# Mutations in a minibinder against a flavodoxin-like protein

The target is a flavodoxin-like domain-containing protein from Lachnospiraceae.

Target sequence: MWKEILIMATLVIYFSQTGTTKAAAEKISELKKADLVEIKPKRPYEMSYGKTVLTSMKEILTKARPELAMEIPDVQKYARLLSGFPVWCGAAPNVVLTLLDALDLNGKHAAVFTTSGATKPAKLAVKLKKMYPEARWHKPLNANGMTEEEIRNWM

Starting binder sequence: GRREEALEALREYLGPEKAEILFDAAFEYDAELRARGIPREEREELVVEVLEEVFAELADDPEARRKPRKSRRLYRRIFEVLEEEADRREREQ

Computed backbone of the complex, before any changes:
């Protein structure tokens, strides 16, 4: 009972285009003893960097919600939700928002970890808190070059 | 000045919210190209090309109240503003 109370049930969800975010998610999942779910878009993004940027800008400007190619996980048993993605055009890829829209985030401890991109995670976290105010948002983790100590001290 | 003209054109065609979104997205794209070591001349071509395609998409939007003006001259001026903003942020560090 005591050890179970000290270990929050944790889900890591992530979207990865090139494998970088997948590697970060696997490491975080290992150290946090979390379950791990990949966000799979129904229409895969183009591998070309320029095409990915164009698609991302259009999705942001139109507030698109690309369809998923996976079932929505039941998050009822998790107290903590960690969401990982590359930063594209200063934002989370909209396919991540499709999944977050579908999850019951009420009362959950939430945070993001980010790869790629020049935008610092704090600006992105402010945007996410405005979109999903029902969650209890914590400081983001910049996963580029992160250490195990940084992961352990995060959340 | 040319900087103010380009920013106002973005706001006029897109409204302030979408203009900010597009500017921020273009800035991040240019910053990623810099991180990859892409020289300025090539970065300009790549950024202008993306802006051109985004504006083409906006011109086809049936809900648009005002069709965006297609102009590579405007897109090059936007790129100049992105570079000036990047330089400004670097000096403030």
């Amino acid at each position: 009972m005591w050890k179970e109370i000290l270990i929050m049930a944790t889900l890591v969800i992530y979207f990865s285009q090139t494998g970088t975010t997948k590697a970060a998610a696997e490491k975080i999942s290992e150290l946090k003893k979390a379950d791990l779910v990949e966000i799979k878009p129904k229409r895969p993004y183009e591998m070309s960097y320029g095409k990915t940027v164009l698609t991302s800008m259009k999705e942001i400007l139109t507030k698109a919600r690309p369809e998923l190619a996976m079932e929505i996980p039941d998050v009822q048993k998790y107290a903590r939700l960690l969401s990982g993605f590359p930063v594209w055009c200063g934002a989370a890829p909209n396919v991540v928002l499709t999944l977050l829209d579908a999850l019951d985030l009420n009362g959950k401890h939430a945070a993001v970890f980010t790869t790629s991109g020049a935008t610092k995670p704090a600006k992105l976290a402010v945007k996410l808190k405005k979109m999903y105010p029902e969650a209890r948002w914590h400081k983001p983790l910049n996963a580029n070059g992160m250490t195990e100590e940084e992961i352990r001290n995060w959340m | 000045g040319r900087r103010e003209e380009a920013l106002e054109a973005l706001r006029e065609y897109l409204g302030p919210e979408k203009a900010e979104i597009l500017f921020d997205a273009a800035f991040e794209y240019d910053a990623e190209l810099r991180a990859r070591g892409i020289p300025r001349e090539e970065r300009e071509e790549l950024v202008v090309e993306v802006l051109e395609e985004v504006f083409a998409e906006l011109a086809d939007d049936p809900e648009a109240r005002r069709k965006p003006r297609k102009s590579r001259r405007l897109y090059r001026r936007i790129f100049e503003v992105l570079e000036e903003e990047a330089d400004r942020r670097e000096r403030e560090q």

All structures and binding effects here are computed rather than measured, and they may be mistaken.

Step 1. The starting binder is the first reference, the best design so far, and receives glutamate 17 to aspartate, alanine 26 to glutamate and glutamate 53 to arginine. Originally, Glu17 grazes target Lys63, Ala26 grazes target Met57, and Glu53 rests on target Leu54. Put simply, the mutations are predicted to make the binder hold much less tightly. No reliable bound structure emerges, so contacts cannot explain the loss.

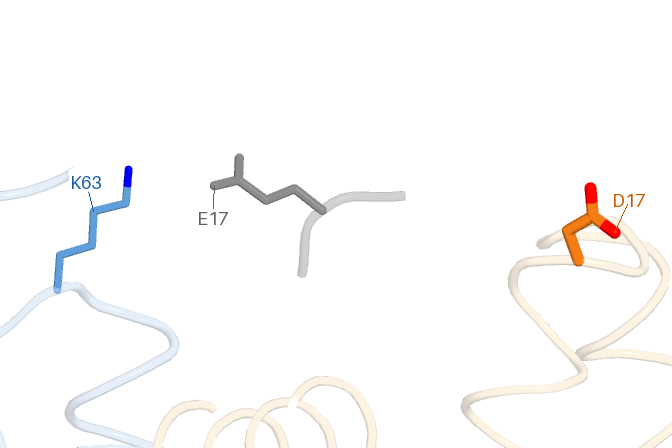
Glutamate 17 to aspartate, overlaid on the reference pose near target Lys63, with the old side chain gray, the new one orange and target residues blue. Only one of the repeated predictions is pictured each time, with dashes for its possible hydrogen bonds; the text follows the consensus of the predictions, so the two can differ.

Step 2. The mutations are isoleucine 21 to valine, leucine 33 to alanine and glutamate 53 to alanine. In the reference, Ile21 lies against target Ile60 and Leu61, Leu33 against target Tyr49, and Glu53 against target Leu54. Predicted binding is greatly weakened, and the variant cannot be placed with confidence. All three side chains shrink, which may bury too little of the target's nonpolar surface.

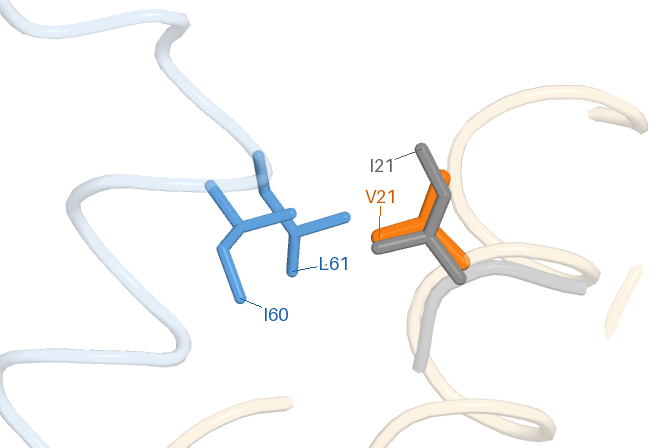
Isoleucine 21 to valine, with target Ile60 and Leu61.

Step 3. This step combines glutamate 5 to alanine, alanine 25 to leucine and phenylalanine 27 to tyrosine. Only Ala25, in helix 2, has steady contacts, with target Met57 and Cys89. The computed consequence for complex formation is a large gain, and the variant becomes the reference. Leu25 reaches target Met57, Ile60 and Leu61, while binder Ile21 gives up target Ile60 and binder Glu32 leaves target Gly117. Leucine plausibly fills this hydrophobic patch better than a methyl group does, although the other two mutations, still without steady contacts, may contribute.

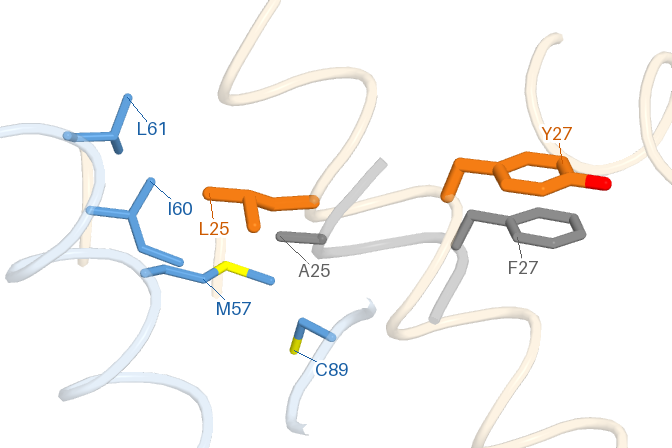
Alanine 25 to leucine and phenylalanine 27 to tyrosine, with target Met57, Ile60, Leu61 and Cys89.

Step 4. Glutamate 57 to valine is paired with arginine 89 to lysine. Binder Glu57, in helix 3, forms a salt bridge with target Lys58, and Arg89, in helix 4, sits near the like charge of target Lys123. The changes sharply decrease the binder's predicted affinity. Val57 still touches target Lys58, and Lys89 has no steady partner. Loss of the salt bridge is the likelier cause, since separating two positive charges should cost little.

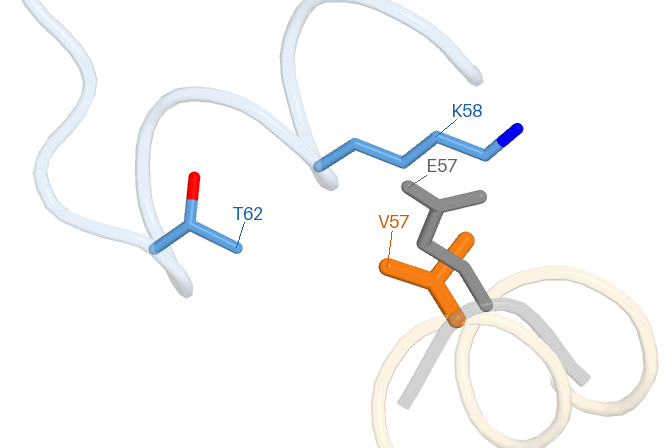
Glutamate 57 to valine, with target Lys58 and Thr62.

Step 5. Helix 2 receives glutamate 28 to asparagine and glutamate 32 to histidine. In the reference, Glu28 lies on target Cys89 and Gly90, and Glu32 hydrogen bonds to target Tyr49 and the Cys89 backbone. Judged against the reference, the pair confers greatly diminished binding in the prediction. No dependable pose is found, perhaps because neither replacement matches glutamate's charge and shape beside this target loop.

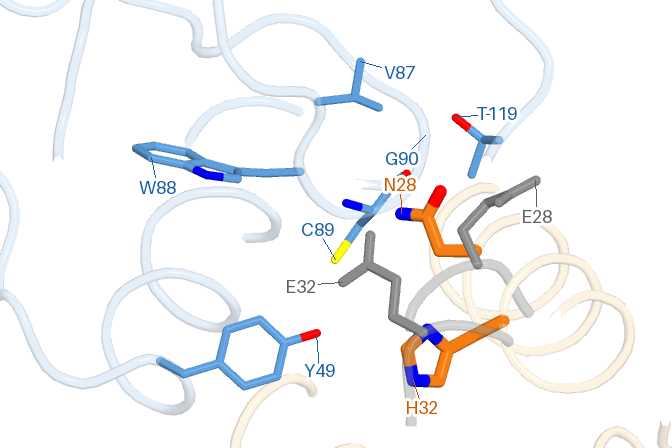
Glutamate 28 to asparagine and glutamate 32 to histidine, overlaid on the reference pose near target Tyr49, Cys89 and Gly90.

Step 6. The mutations are alanine 26 to glutamate, glutamate 28 to aspartate and arginine 89 to histidine. Beforehand, Ala26 brushes target Met57, Glu28 covers target Cys89 and Gly90, and Arg89 is near target Lys123. The set is expected to weaken binding severely. Glu26 now presses on target Met57, Asp28 forms a salt bridge with target Lys123, and His89 makes no lasting contact. However, binder Glu32 loses its hydrogen bonds and binder Glu17 its salt bridge to target Lys63, which probably outweighs the gains.

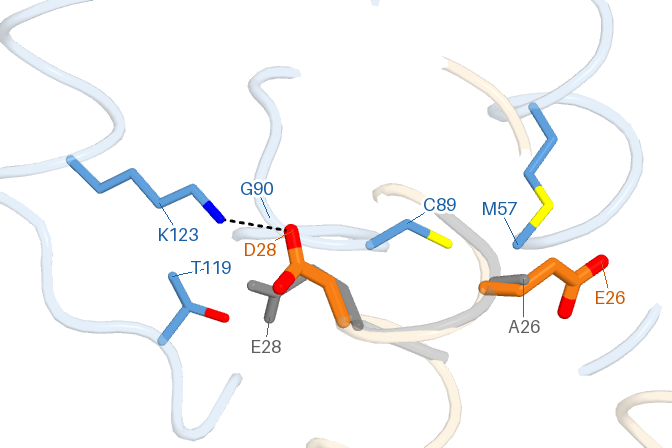
Alanine 26 to glutamate and glutamate 28 to aspartate, with target Met57, Cys89, Gly90 and Lys123.

Step 7. This variant carries lysine 18 to methionine, glutamate 28 to methionine and glutamate 53 to phenylalanine. Lys18 ordinarily meets target Leu61, Glu28 target Cys89 and Gly90, and Glu53 target Leu54. In short, the binder is predicted to stick far less tightly. No convincing complex forms, suggesting that added hydrophobicity cannot replace these charged residues as a group.

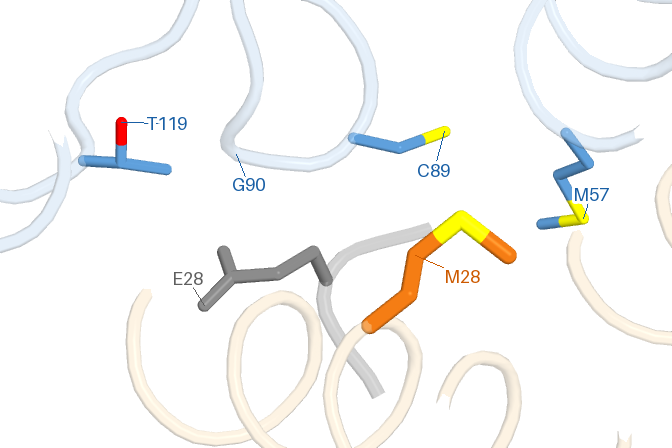
Glutamate 28 to methionine, overlaid on the reference pose near target Cys89, Gly90 and Thr119.

Step 8. Helix 2 receives lysine 18 to arginine, isoleucine 21 to lysine and arginine 36 to glutamine. Lys18 and Ile21 both contact target Leu61, and Arg36 rests on target Tyr49. Predicted binding is essentially unchanged, and the reference is kept. Arg18 stays on target Leu61 and adds a hydrogen bond to its backbone, Lys21 approaches the like charge of target Lys63, and Gln36 only skims target Tyr49. Binder Arg89 is no longer close to target Lys123. Small gains and losses may cancel.

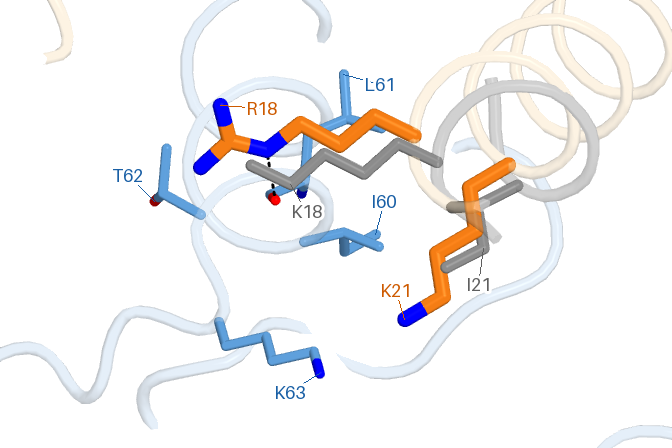
Lysine 18 to arginine and isoleucine 21 to lysine, with target Leu61 and Lys63.

Step 9. Leucine 25 to serine accompanies glutamate 28 to aspartate. Leu25 spans target Met57, Ile60 and Leu61, and Glu28 lies on target Cys89 and Gly90. The modelled result is a large loss of binding. Ser25 retains only target Met57, whereas Asp28 keeps the loop contacts and hydrogen bonds to target Thr119. A small polar residue on the hydrophobic patch is a likely cause, though the shorter acid may share responsibility.

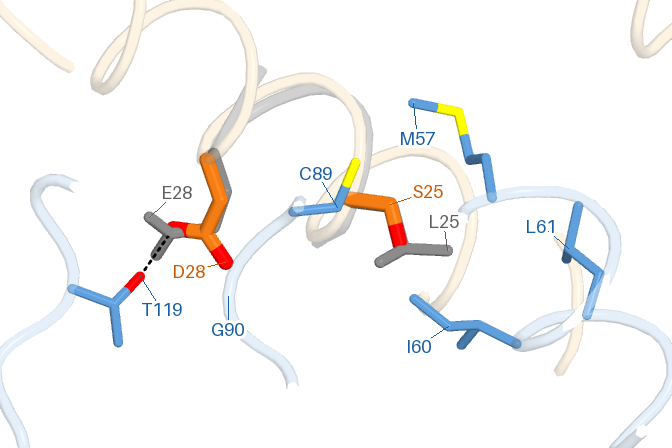
Leucine 25 to serine and glutamate 28 to aspartate, with target Met57, Ile60, Leu61, Cys89 and Thr119.

Step 10. The mutations are lysine 18 to histidine, glutamate 28 to valine and glutamate 32 to arginine. Lys18 contacts target Leu61, while the glutamates together engage target Tyr49, Cys89 and Gly90. Compared with the reference, the set confers diminished predicted binding. The binder adopts a different pose, in which none of the new residues steadily touches the target. Removing one acid and reversing the other's charge may disfavor the original arrangement.

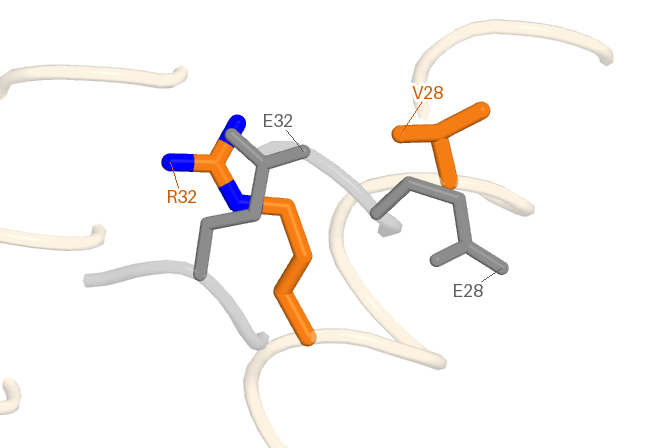
Glutamate 28 to valine and glutamate 32 to arginine, with the reference binder overlaid on the variant's pose.

Step 11. This step combines glutamate 32 to serine, glutamate 53 to leucine and glutamate 57 to aspartate. Glu32 hydrogen bonds to target Tyr49 and Cys89, Glu53 touches target Leu54, and Glu57 pairs with target Lys58. The combination is expected to weaken binding greatly. No trustworthy pose results. Serine is probably too short for the bonds Glu32 makes, but its effect is not isolated.

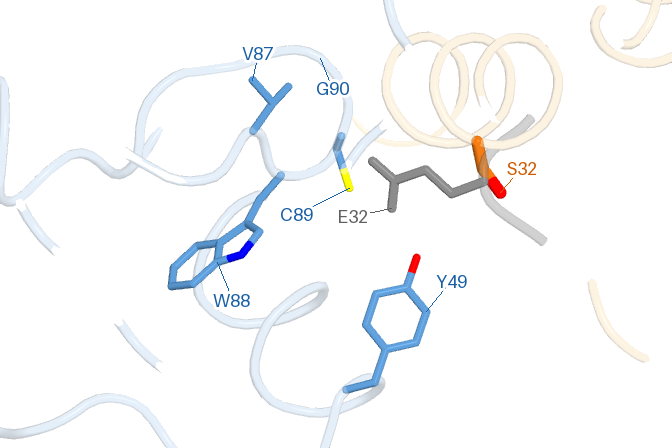
Glutamate 32 to serine, overlaid on the reference pose near target Tyr49 and Cys89.

Step 12. Lysine 18 to arginine is paired with glutamate 32 to serine. Lys18 lies on target Leu61, and Glu32 links target Tyr49 and the Cys89 backbone. Put simply, this binder is predicted to grip the target much less tightly. It has no well-defined bound position. Because Arg18 is tolerated in step 8, albeit alongside other mutations, suspicion falls mainly on the loss of Glu32.

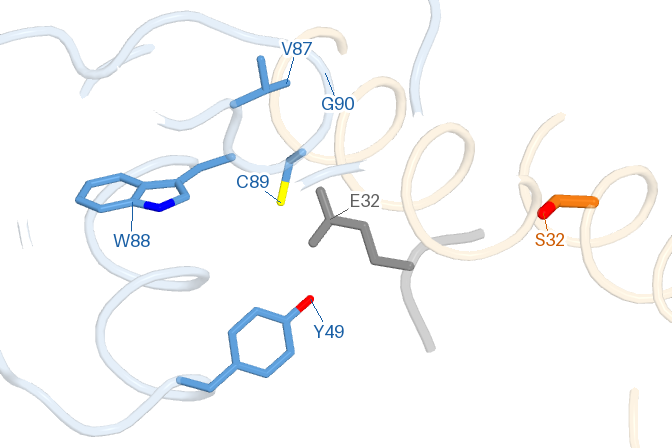
Glutamate 32 to serine, overlaid on the reference pose beside target Tyr49, Trp88, Cys89 and Gly90.

Step 13. Helix 2 receives alanine 26 to serine, glutamate 28 to asparagine and tyrosine 29 to valine. Ala26 grazes target Met57, Glu28 meets target Cys89 and Gly90, and Tyr29 nestles against target Tyr49, Val53 and Met57. Computed binding falls far below that of the reference, with no reliable pose. Valine probably cannot cover the surface that the aromatic ring does, and Asn28 may add to the loss.

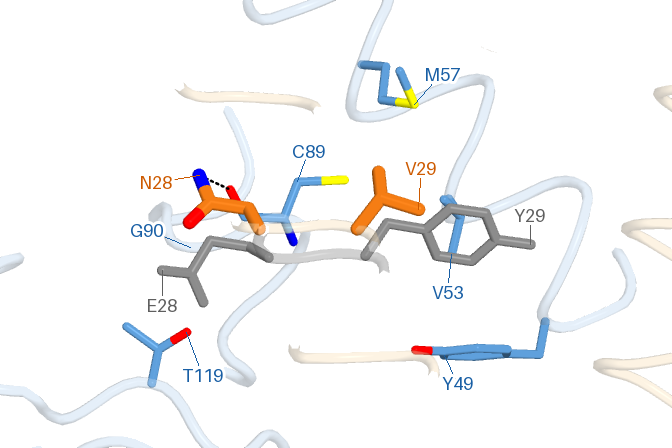
Glutamate 28 to asparagine and tyrosine 29 to valine, overlaid on the reference pose near target Tyr49, Val53, Met57 and Cys89.

Step 14. The mutations are glutamate 17 to leucine, leucine 25 to arginine and glutamate 53 to tyrosine. Glu17 forms a salt bridge with target Lys63, Leu25 covers target Met57, Ile60 and Leu61, and Glu53 touches target Leu54. The predicted consequence is a large loss of binding, and the variant's placement is uncertain. A charge on the hydrophobic patch and a missing salt bridge are both plausible causes.

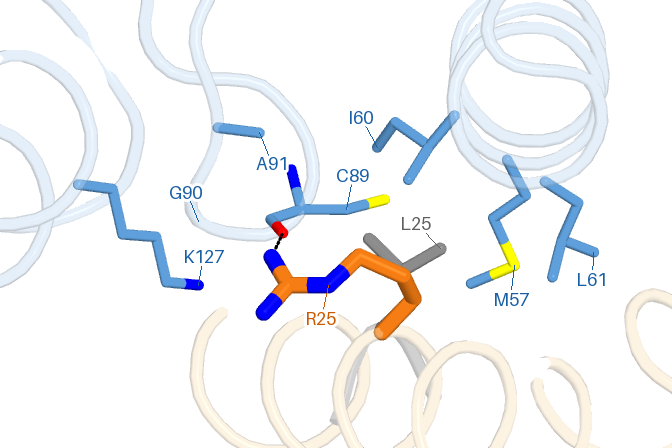
Leucine 25 to arginine, with target Met57, Ile60 and Leu61.

Step 15. Helix 3 receives phenylalanine 55 to valine and glutamate 57 to aspartate. Phe55 has no steady target contact, while Glu57 lies against target Lys58 in a salt bridge. The changes increase the binder's predicted affinity, and the variant becomes the reference. Asp57 preserves both packing and salt bridge, Val55 stays off the target, and binder Tyr29 gains contact with target Cys89. A subtle repacking may be responsible, but neither mutation can be credited alone.

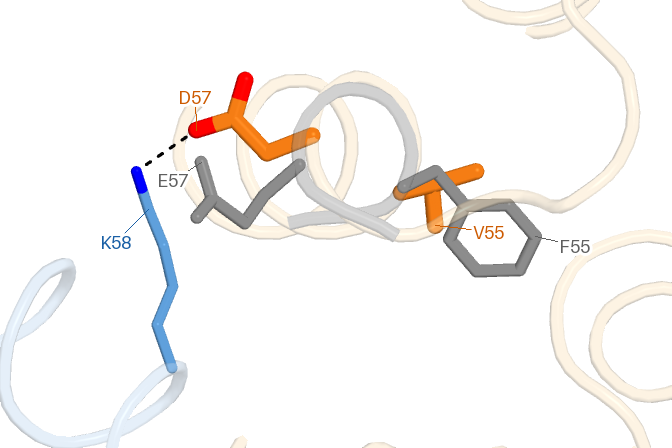
Phenylalanine 55 to valine and glutamate 57 to aspartate, with target Lys58.

Step 16. This variant carries leucine 7 to isoleucine, arginine 36 to methionine and proline 68 to alanine. Arg36 rests on target Tyr49, while Leu7 in helix 1 and Pro68 in helix 4 lack steady target contacts. Judged against the reference, the set confers improved predicted binding and is carried forward. Of the new residues, only Met36 contacts the target, again at Tyr49. Binder Val50 shifts from target Val53 to Leu54, and binder Tyr29 releases target Cys89. Methionine may suit the aromatic ring, and alanine may steady helix 4, but these effects are not separated.

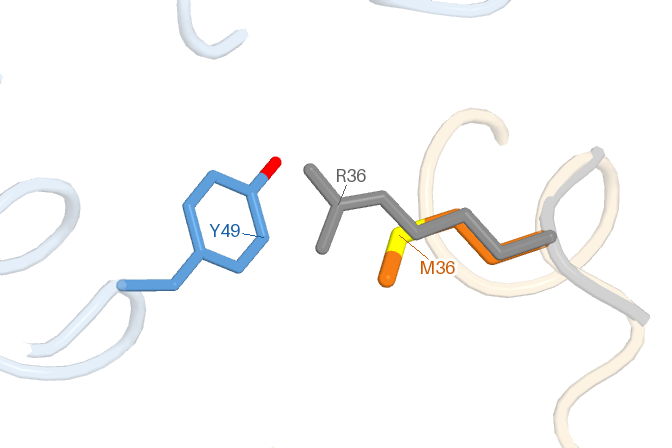
Arginine 36 to methionine, with target Tyr49.

Step 17. Leucine 25 to phenylalanine accompanies valine 54 to serine. In this reference, binder Leu25 touches target Met57 and Ile60, and binder Val54 also meets target Met57. The pair is expected to weaken binding greatly. Phe25 spreads over target Val53, Ser56, Met57, Ile60 and Cys89, but Ser54 only brushes target Met57 and Leu61, and binder Tyr29 and Val50 both lose target Met57. The bulky ring, the polar serine or both may disrupt the packing around that methionine.

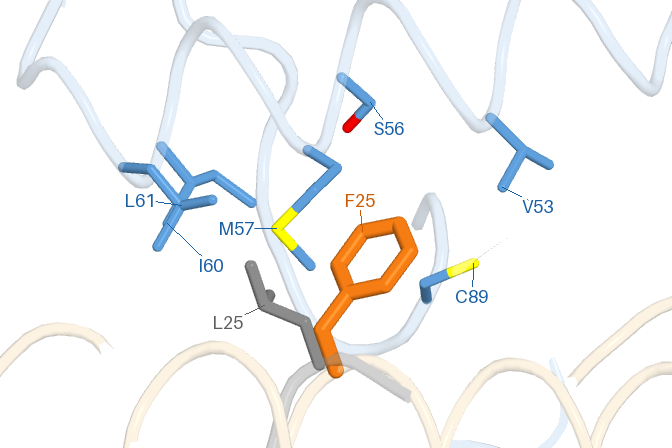
Leucine 25 to phenylalanine, with target Val53, Ser56, Met57, Ile60 and Cys89.

The best design overall is that of step 16, which carries the mutations of steps 3, 15 and 16 and is predicted to bind far better than the starting binder.

Final binder sequence: GRREAAIEALREYLGPEKAEILFDLAYEYDAELRAMGIPREEREELVVEVLEEVVADLADDPEARRKARKSRRLYRRIFEVLEEEADRREREQ

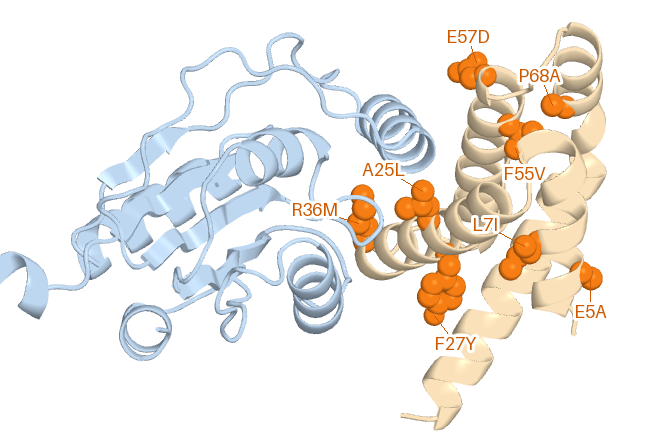
The final complex, with the target pale blue, the binder pale orange and side chains that differ from the start as orange spheres.

The predictions favor a binder whose helices 2 and 3 enclose the nonpolar face formed by target Tyr49, Val53, Leu54, Met57, Ile60 and Leu61. At the center, they favor a medium-sized aliphatic residue, leucine, at binder position 25 and an aromatic tyrosine at 29, supported by binder Val50 and Val54. Methionine is a suitable choice at position 36, against target Tyr49.

Around this core, the predictions favor acidic side chains. Binder Glu28 and Glu32 reach the target loop at Cys89 and Gly90, and hydrogen bond to target Thr119 and Tyr49, respectively. Binder Glu17 pairs with target Lys63, and either aspartate or glutamate at binder position 57 pairs with target Lys58.

Although every mutation is tested in combination, the predicted trends argue against replacing Glu28 or Glu32, removing the charge at position 57, or placing a small polar, charged or bulky aromatic residue at 25. They also disfavor new contacts gained at the expense of the hydrogen bonds from binder Glu32 or the packing around target Met57.